The target was a putative acetyltransferase from Tolumonas.

Target sequence: MVIRRSEPQDMPQLTAIWLQASLHADEFLPAATWWHRQESMRKQLECGTEVWVADDENHVVGFVALNANELLELYVEPANYNQHLAEELLNFAKQHHPVLYHRACAEHADEIEFYQKQGFRIKEAHKHPVWQLEEYWMECRSA

Starting minibinder sequence: SILDLIVEMQREPFGGNPKYKPFFDRMDEILERMRNTDDDEEHKKLIRELAQALTDLADAVRQ

A model of the two together, with the target as the first chain:
Amino acid sequence: MVIRRSEPQDMPQLTAIWLQASLHADEFLPAATWWHRQESMRKQLECGTEVWVADDENHVVGFVALNANELLELYVEPANYNQHLAEELLNFAKQHHPVLYHRACAEHADEIEFYQKQGFRIKEAHKHPVWQLEEYWMECRSA
Amino acid sequence: SILDLIVEMQREPFGGNPKYKPFFDRMDEILERMRNTDDDEEHKKLIRELAQALTDLADAVRQ
């Protein structure tokens, strides 16, 4: 397995991974609410976003997307879901970013626990004015 | 949005190649069904179908 920069031909698989992971994580939300939360994906893939993929013998199994020092998305295929792949992608991002930020939905307890174990700490908590869902701003500083 | 990403794929890098047209035709049909339903469970099923269609396109691109 190799971590490499994304290429245009990766787009279908990146979108598929994202759809599967996002639907699994937010399956308790009404579909309309879920669609409104998907707005960030277009920005990640259109505007010079830094995207790295985990490529396993010509099969993309996960990716991490960043904008400056913000980790926007970190997803792995549900079929290959394990903390080691996600940890590998996150460690790759940390190597290039002395400070990383991440926004997490407070209801995603497993996601928050994962980032806390990886050195992130909650800095702020805000309730989204439209969705009424609490969102955490998390930070990881490398020494 | 996801809908915008799929439209962008049809233009580049996959637009104009007849090998990929059937995959985009299927995705267009799924998107049309999504616009015509308000049912939460039907939307979720259609999202899963869309993800499978994208996986199938990815498989075709690797070949």

All structures and effects on binding described here were predicted computationally, not measured in a laboratory.

## Variant 1: T55H/L57Y

Carrying T55H/L57Y, the binder was predicted to bind worse than the starting design, which served as the reference. In binder helix 3, Thr55 had only grazed the target, whereas His55 packed against target Ala16 and hydrogen-bonded to Gln20. Tyr57 kept the leucine's contact with target Pro12. The pose shifted and rearranged the contacts of binder helix 1, but neither edit could be blamed individually.

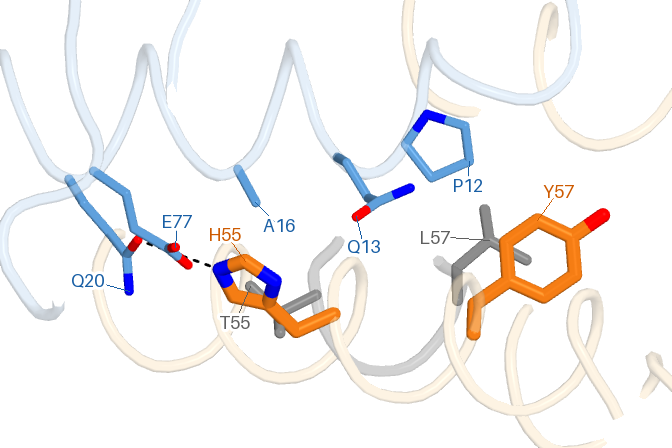
T55H/L57Y near target Pro12, Gln13, Ala16 and Gln20, with old side chains gray, new ones orange and target residues blue. Throughout, dashed lines are the polar contacts of just the one model drawn; a bond that most other predictions lack is treated as absent in the text.

## Variant 2: L57F

The binder with L57F alone underperformed the reference in predicted binding. Phe57 still met target Pro12, but binder Lys44, Ile47 and Leu54 lost contact with target Leu23, Leu19 and Pro12, respectively. The bulkier ring may have disturbed the seating of helix 3.

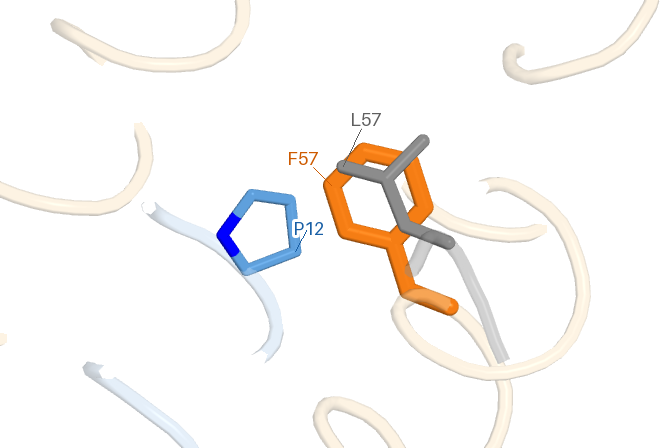
L57F beside target Pro12.

## Variant 3: A51M/L54K

Relative to the reference, A51M/L54K made the design a far poorer predicted binder. In helix 3, Ala51 had rested on target Leu19, and Leu54 on target Pro12, Thr15 and Ala16. The variant could not be placed reliably, so its contacts were unknown. Extra bulk and a charge on this largely nonpolar surface were both plausible causes.

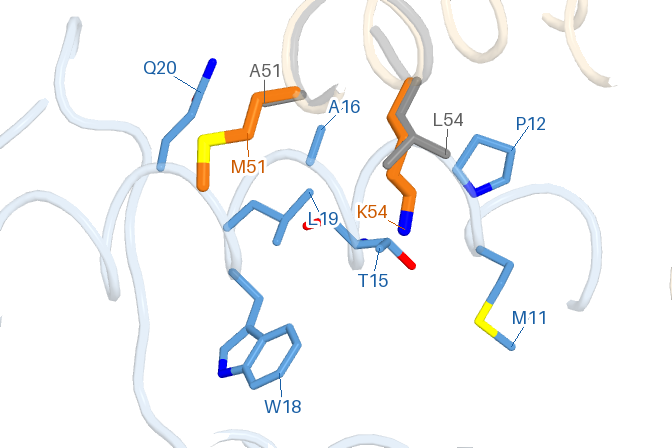
A51M/L54K laid onto the reference pose, near target Pro12, Thr15, Ala16 and Leu19.

## Variant 4: D4K/L57F

The sequence containing D4K/L57F was modelled to bind about as tightly as the reference and was not adopted. In helix 1, Asp4 had brushed target Arg42, and Lys4 instead brushed Glu46. Phe57 stayed on target Pro12, while binder Phe14 lost that contact. Comparison with variant 2 suggested that D4K offset the cost of L57F, although such marginal contacts did not explain how.

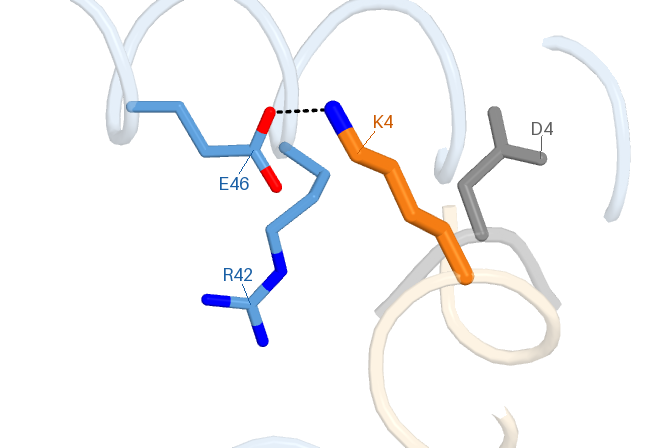
D4K with target Arg42 and Glu46.

## Variant 5: L54K

Carrying only L54K, the binder was predicted to bind far worse than the reference. Leu54 had covered target Pro12, Thr15 and Ala16, and with lysine no dependable binding arrangement emerged. This edit alone thus sufficed for a loss like that of variant 3, probably because burying a charged amine on this patch was costly.

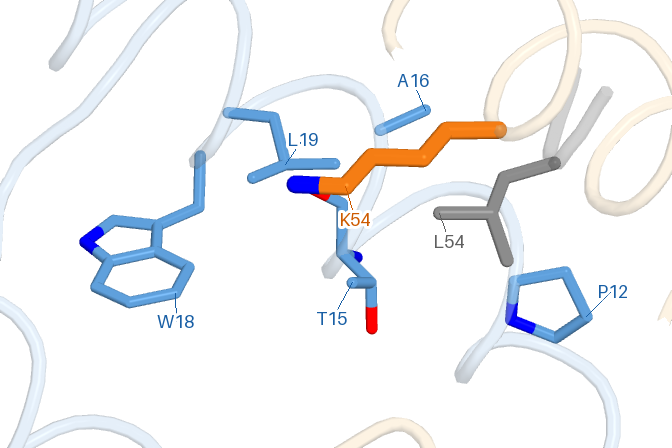
L54K laid onto the reference pose, near target Pro12, Thr15, Ala16, Trp18 and Leu19.

## Variant 6: L5Q/P13W

The binder with L5Q/P13W roughly matched the reference in computed binding, and neither edit was kept. In helix 1, Gln5 scarcely reached target Arg42, against which Leu5 had packed. In the following loop, Trp13 retained the proline's contact with target Pro8. The pose shifted: binder Ile2 traded target Leu19 and Trp34 for Arg42, binder Ile6 gained target Thr15 and Trp18, and binder Met9 left target Pro12. Gains and losses may have cancelled.

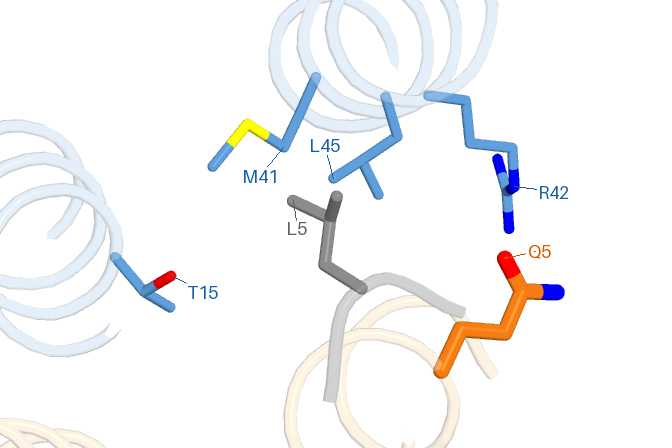
L5Q with target Thr15, Met41, Arg42 and Leu45.

## Variant 7: L5F

Relative to the reference, L5F made the design a better predicted binder, and it became the new reference. Leu5 had packed only against target Arg42, whereas Phe5 also reached Leu45 and Glu46. The pose shifted, with binder Ile2 and Ile6 changing partners as in variant 6 and binder Met9 leaving target Met11. Since a similar shift had brought no net gain there, the likelier cause was the ring itself, which could cover the target leucine and the aliphatic parts of its charged neighbours.

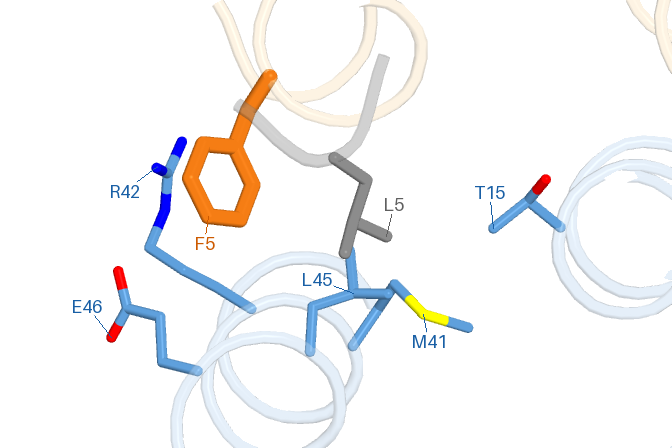
L5F with target Thr15, Met41, Arg42, Leu45 and Glu46.

## Variant 8: F14L

The sequence containing F14L was predicted to bind far more loosely than the new reference. Phe14, in the binder loop, had lain against target Pro12, but Leu14 made no lasting contact. Binder Ile2 also lost target Trp18, binder Phe5 lost target Arg42, and binder Thr55 lost its hydrogen bond to target Gln13. The ring's reach may have steadied both contacting helices.

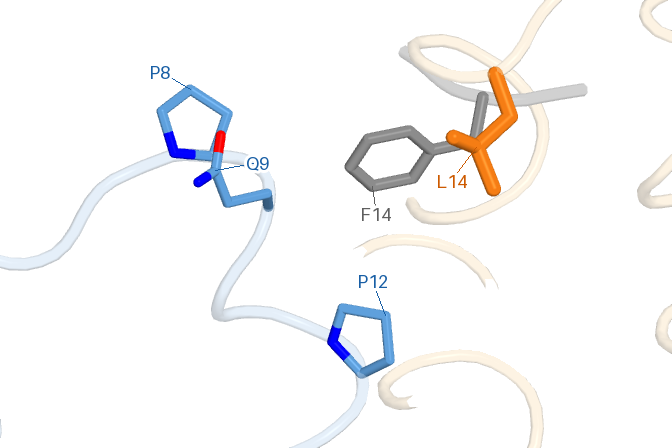
F14L with target Pro8, Gln9 and Pro12.

## Variant 9: A51L

Carrying A51L, the binder was computed to bind far worse than the reference. Leu51 added target Ala16 and Gln20 to the alanine's contact with Leu19, but the pose moved. Despite new contacts with target Met11 and Trp35, binder Lys44 and Leu54 parted from target Leu23 and Pro12, and binder Thr55 lost its hydrogen bond. Position 51 apparently needed a small residue for helix 3 to lie close.

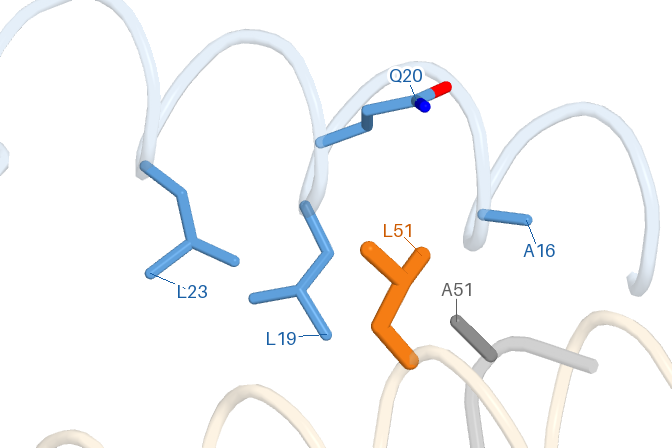
A51L with target Ala16, Leu19, Gln20 and Leu23.

## Variant 10: Q10N/V61I

The binder with Q10N/V61I outperformed the reference in predicted binding, and both edits joined L5F in the new reference. In helix 1, the shorter Asn10 kept the glutamine's packing against target Met11 and Pro12 and added a hydrogen bond to Thr15. In helix 3, Ile61 met target Gln9 as valine had, while binder Ala58 lost target Pro12. The hydrogen bond was a plausible source of the gain, but neither edit was tested alone.

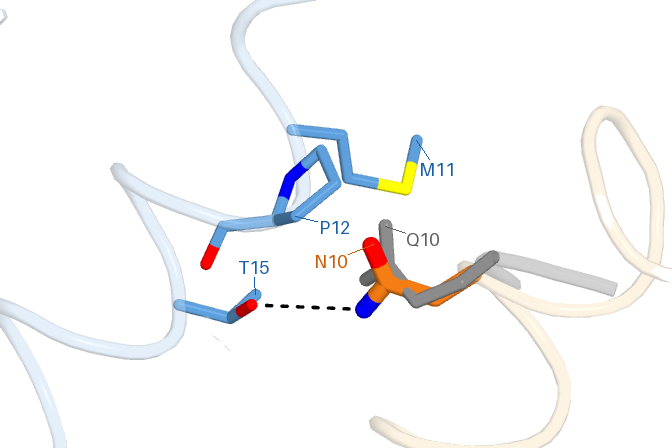
Q10N with target Met11, Pro12 and Thr15.

## Variant 11: D59N

Relative to the reference, D59N gave a roughly equivalent predicted binder and was not retained. Neither aspartate nor asparagine at this helix 3 position touched the target consistently, which probably explained why the charge mattered little.

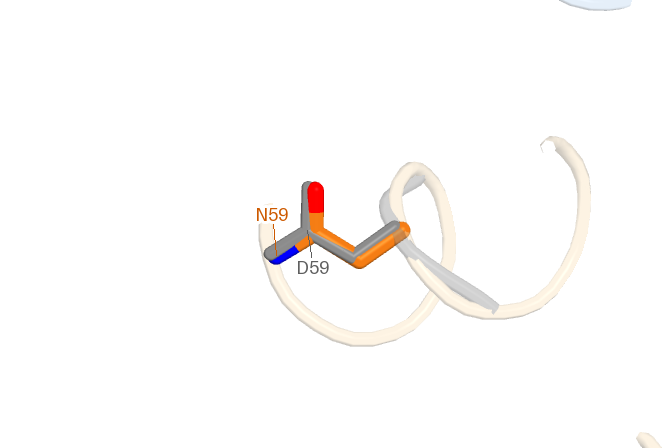
D59N, with no target residue close enough to be drawn.

## Variant 12: D40A

The sequence containing D40A bound with essentially unchanged predicted tightness, and the reference stood. Asp40, early in helix 3, had contacted target Pro30 and the Ala31 backbone in the starting design. In the reference it had no stable partner, nor did Ala40, suggesting that the position was by then outside the interface.

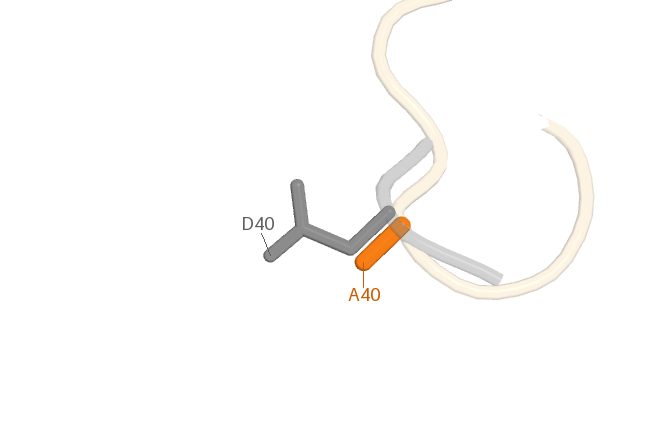
D40A, with no target residue near enough to appear.

## Variant 13: A58V

Carrying A58V, the binder was predicted to bind worse than the reference. In helix 3, Val58 kept the alanine's contact with target Gln13 and added Pro12, but binder Arg62 stopped packing against target Asn58. The branched side chain may have propped the end of the helix away, and valine is also a poorer helix former.

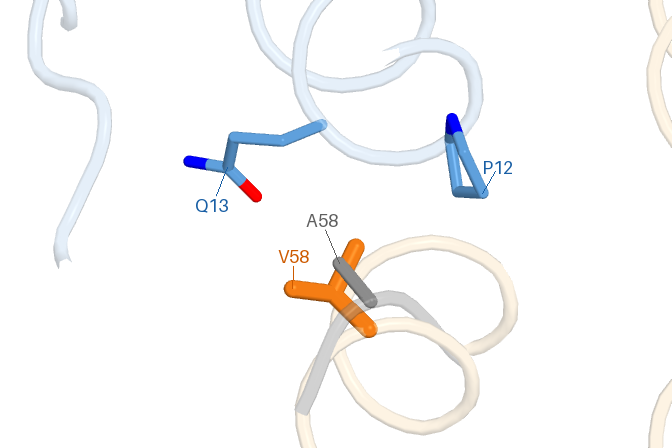
A58V with target Pro12 and Gln13.

## Variant 14: L50F/A58K

The binder with L50F/A58K fell far short of the reference in modelled binding. In helix 3, Leu50 had contacted target Leu19, and Ala58 target Gln13. No trustworthy pose was obtained for the variant. Both edits enlarged interface residues, so crowding was plausible, but their effects could not be separated.

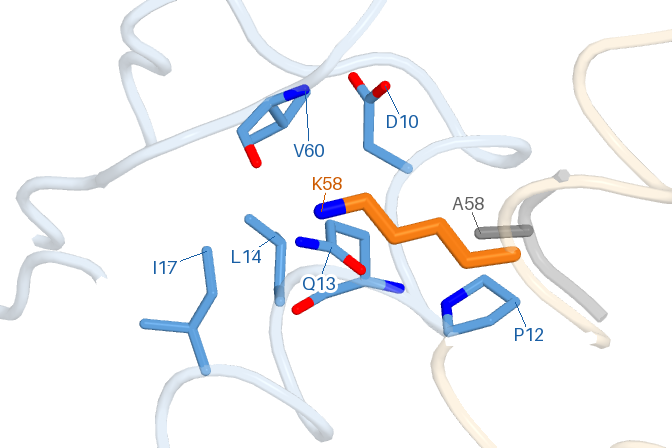
A58K laid onto the reference pose, near target Asp10, Pro12, Gln13, Leu14, Ile17 and Val60.

## Variant 15: I61L

Relative to the reference, I61L yielded a comparable predicted binder and was not carried forward. Leu61 kept the isoleucine's contact with target Gln9 and also reached Pro12. This end of helix 3 appeared to accept either aliphatic shape.

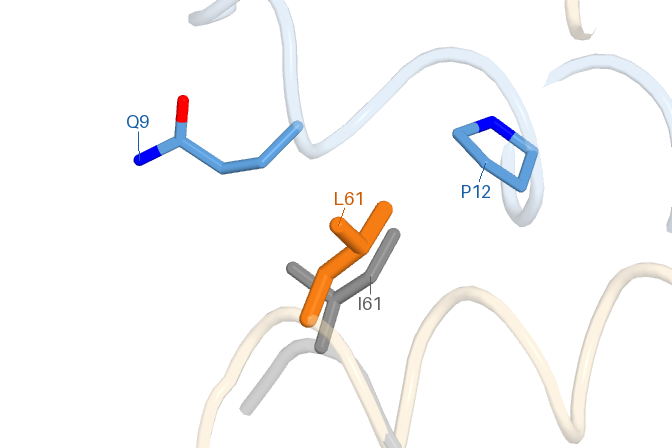
I61L with target Gln9 and Pro12.

## Variant 16: F5R/L57E

The sequence containing F5R/L57E was predicted to bind far more loosely than the reference. Phe5 had spanned target Arg42, Leu45 and Glu46, whereas Arg5 merely skimmed Leu45. Glu57 remained against target Pro12, and binder Ile2 gained target Met41. Lost aromatic packing and a carboxylate against the nonpolar proline could each have contributed.

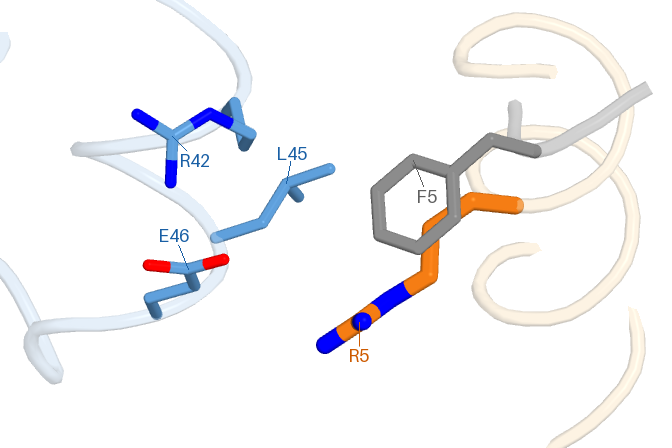
F5R with target Arg42, Leu45 and Glu46.

## Final design and target preferences

The best design was variant 10, which carried L5F/Q10N/V61I and was predicted to bind far better than the starting design, with a confidently modelled interface.

Final sequence: SILDFIVEMNREPFGGNPKYKPFFDRMDEILERMRNTDDDEEHKKLIRELAQALTDLADAIRQ

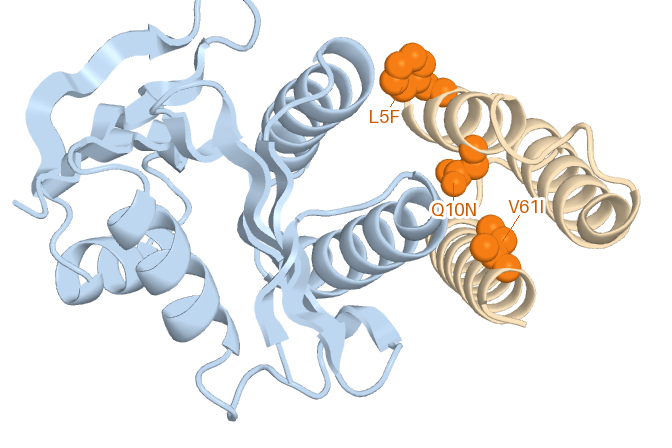
The final complex, with the target pale blue, the binder pale orange and the L5F/Q10N/V61I side chains as orange spheres.

The predictions favored a closely fitted, mostly hydrophobic face built from two binder helices. On helix 1, this meant an aromatic residue at position 5 against target Arg42, Leu45 and Glu46, with binder Ile2 and Ile6 on target Trp18. Binder Asn10, hydrogen-bonded to target Thr15, was favored together with Ile61, for which leucine served about equally. In the loop, Phe14 on target Pro12 was strongly preferred to leucine.

On helix 3, the predictions favored leucine at positions 54 and 57 around target Pro12, and small alanines at 51 and 58 against target Leu19 and Gln13. Binder Ile47 and Leu50 added nonpolar packing on target Leu19, while binder Thr55 and Arg62 supplied hydrogen bonds. The changes to avoid were lysine at 54, added bulk at 51 or 58 and loss of the ring at 14, and, less certainly, aromatics at 57 and charges at 5 or 57. Removing charges outside the interface, at 40 or 59, made little predicted difference.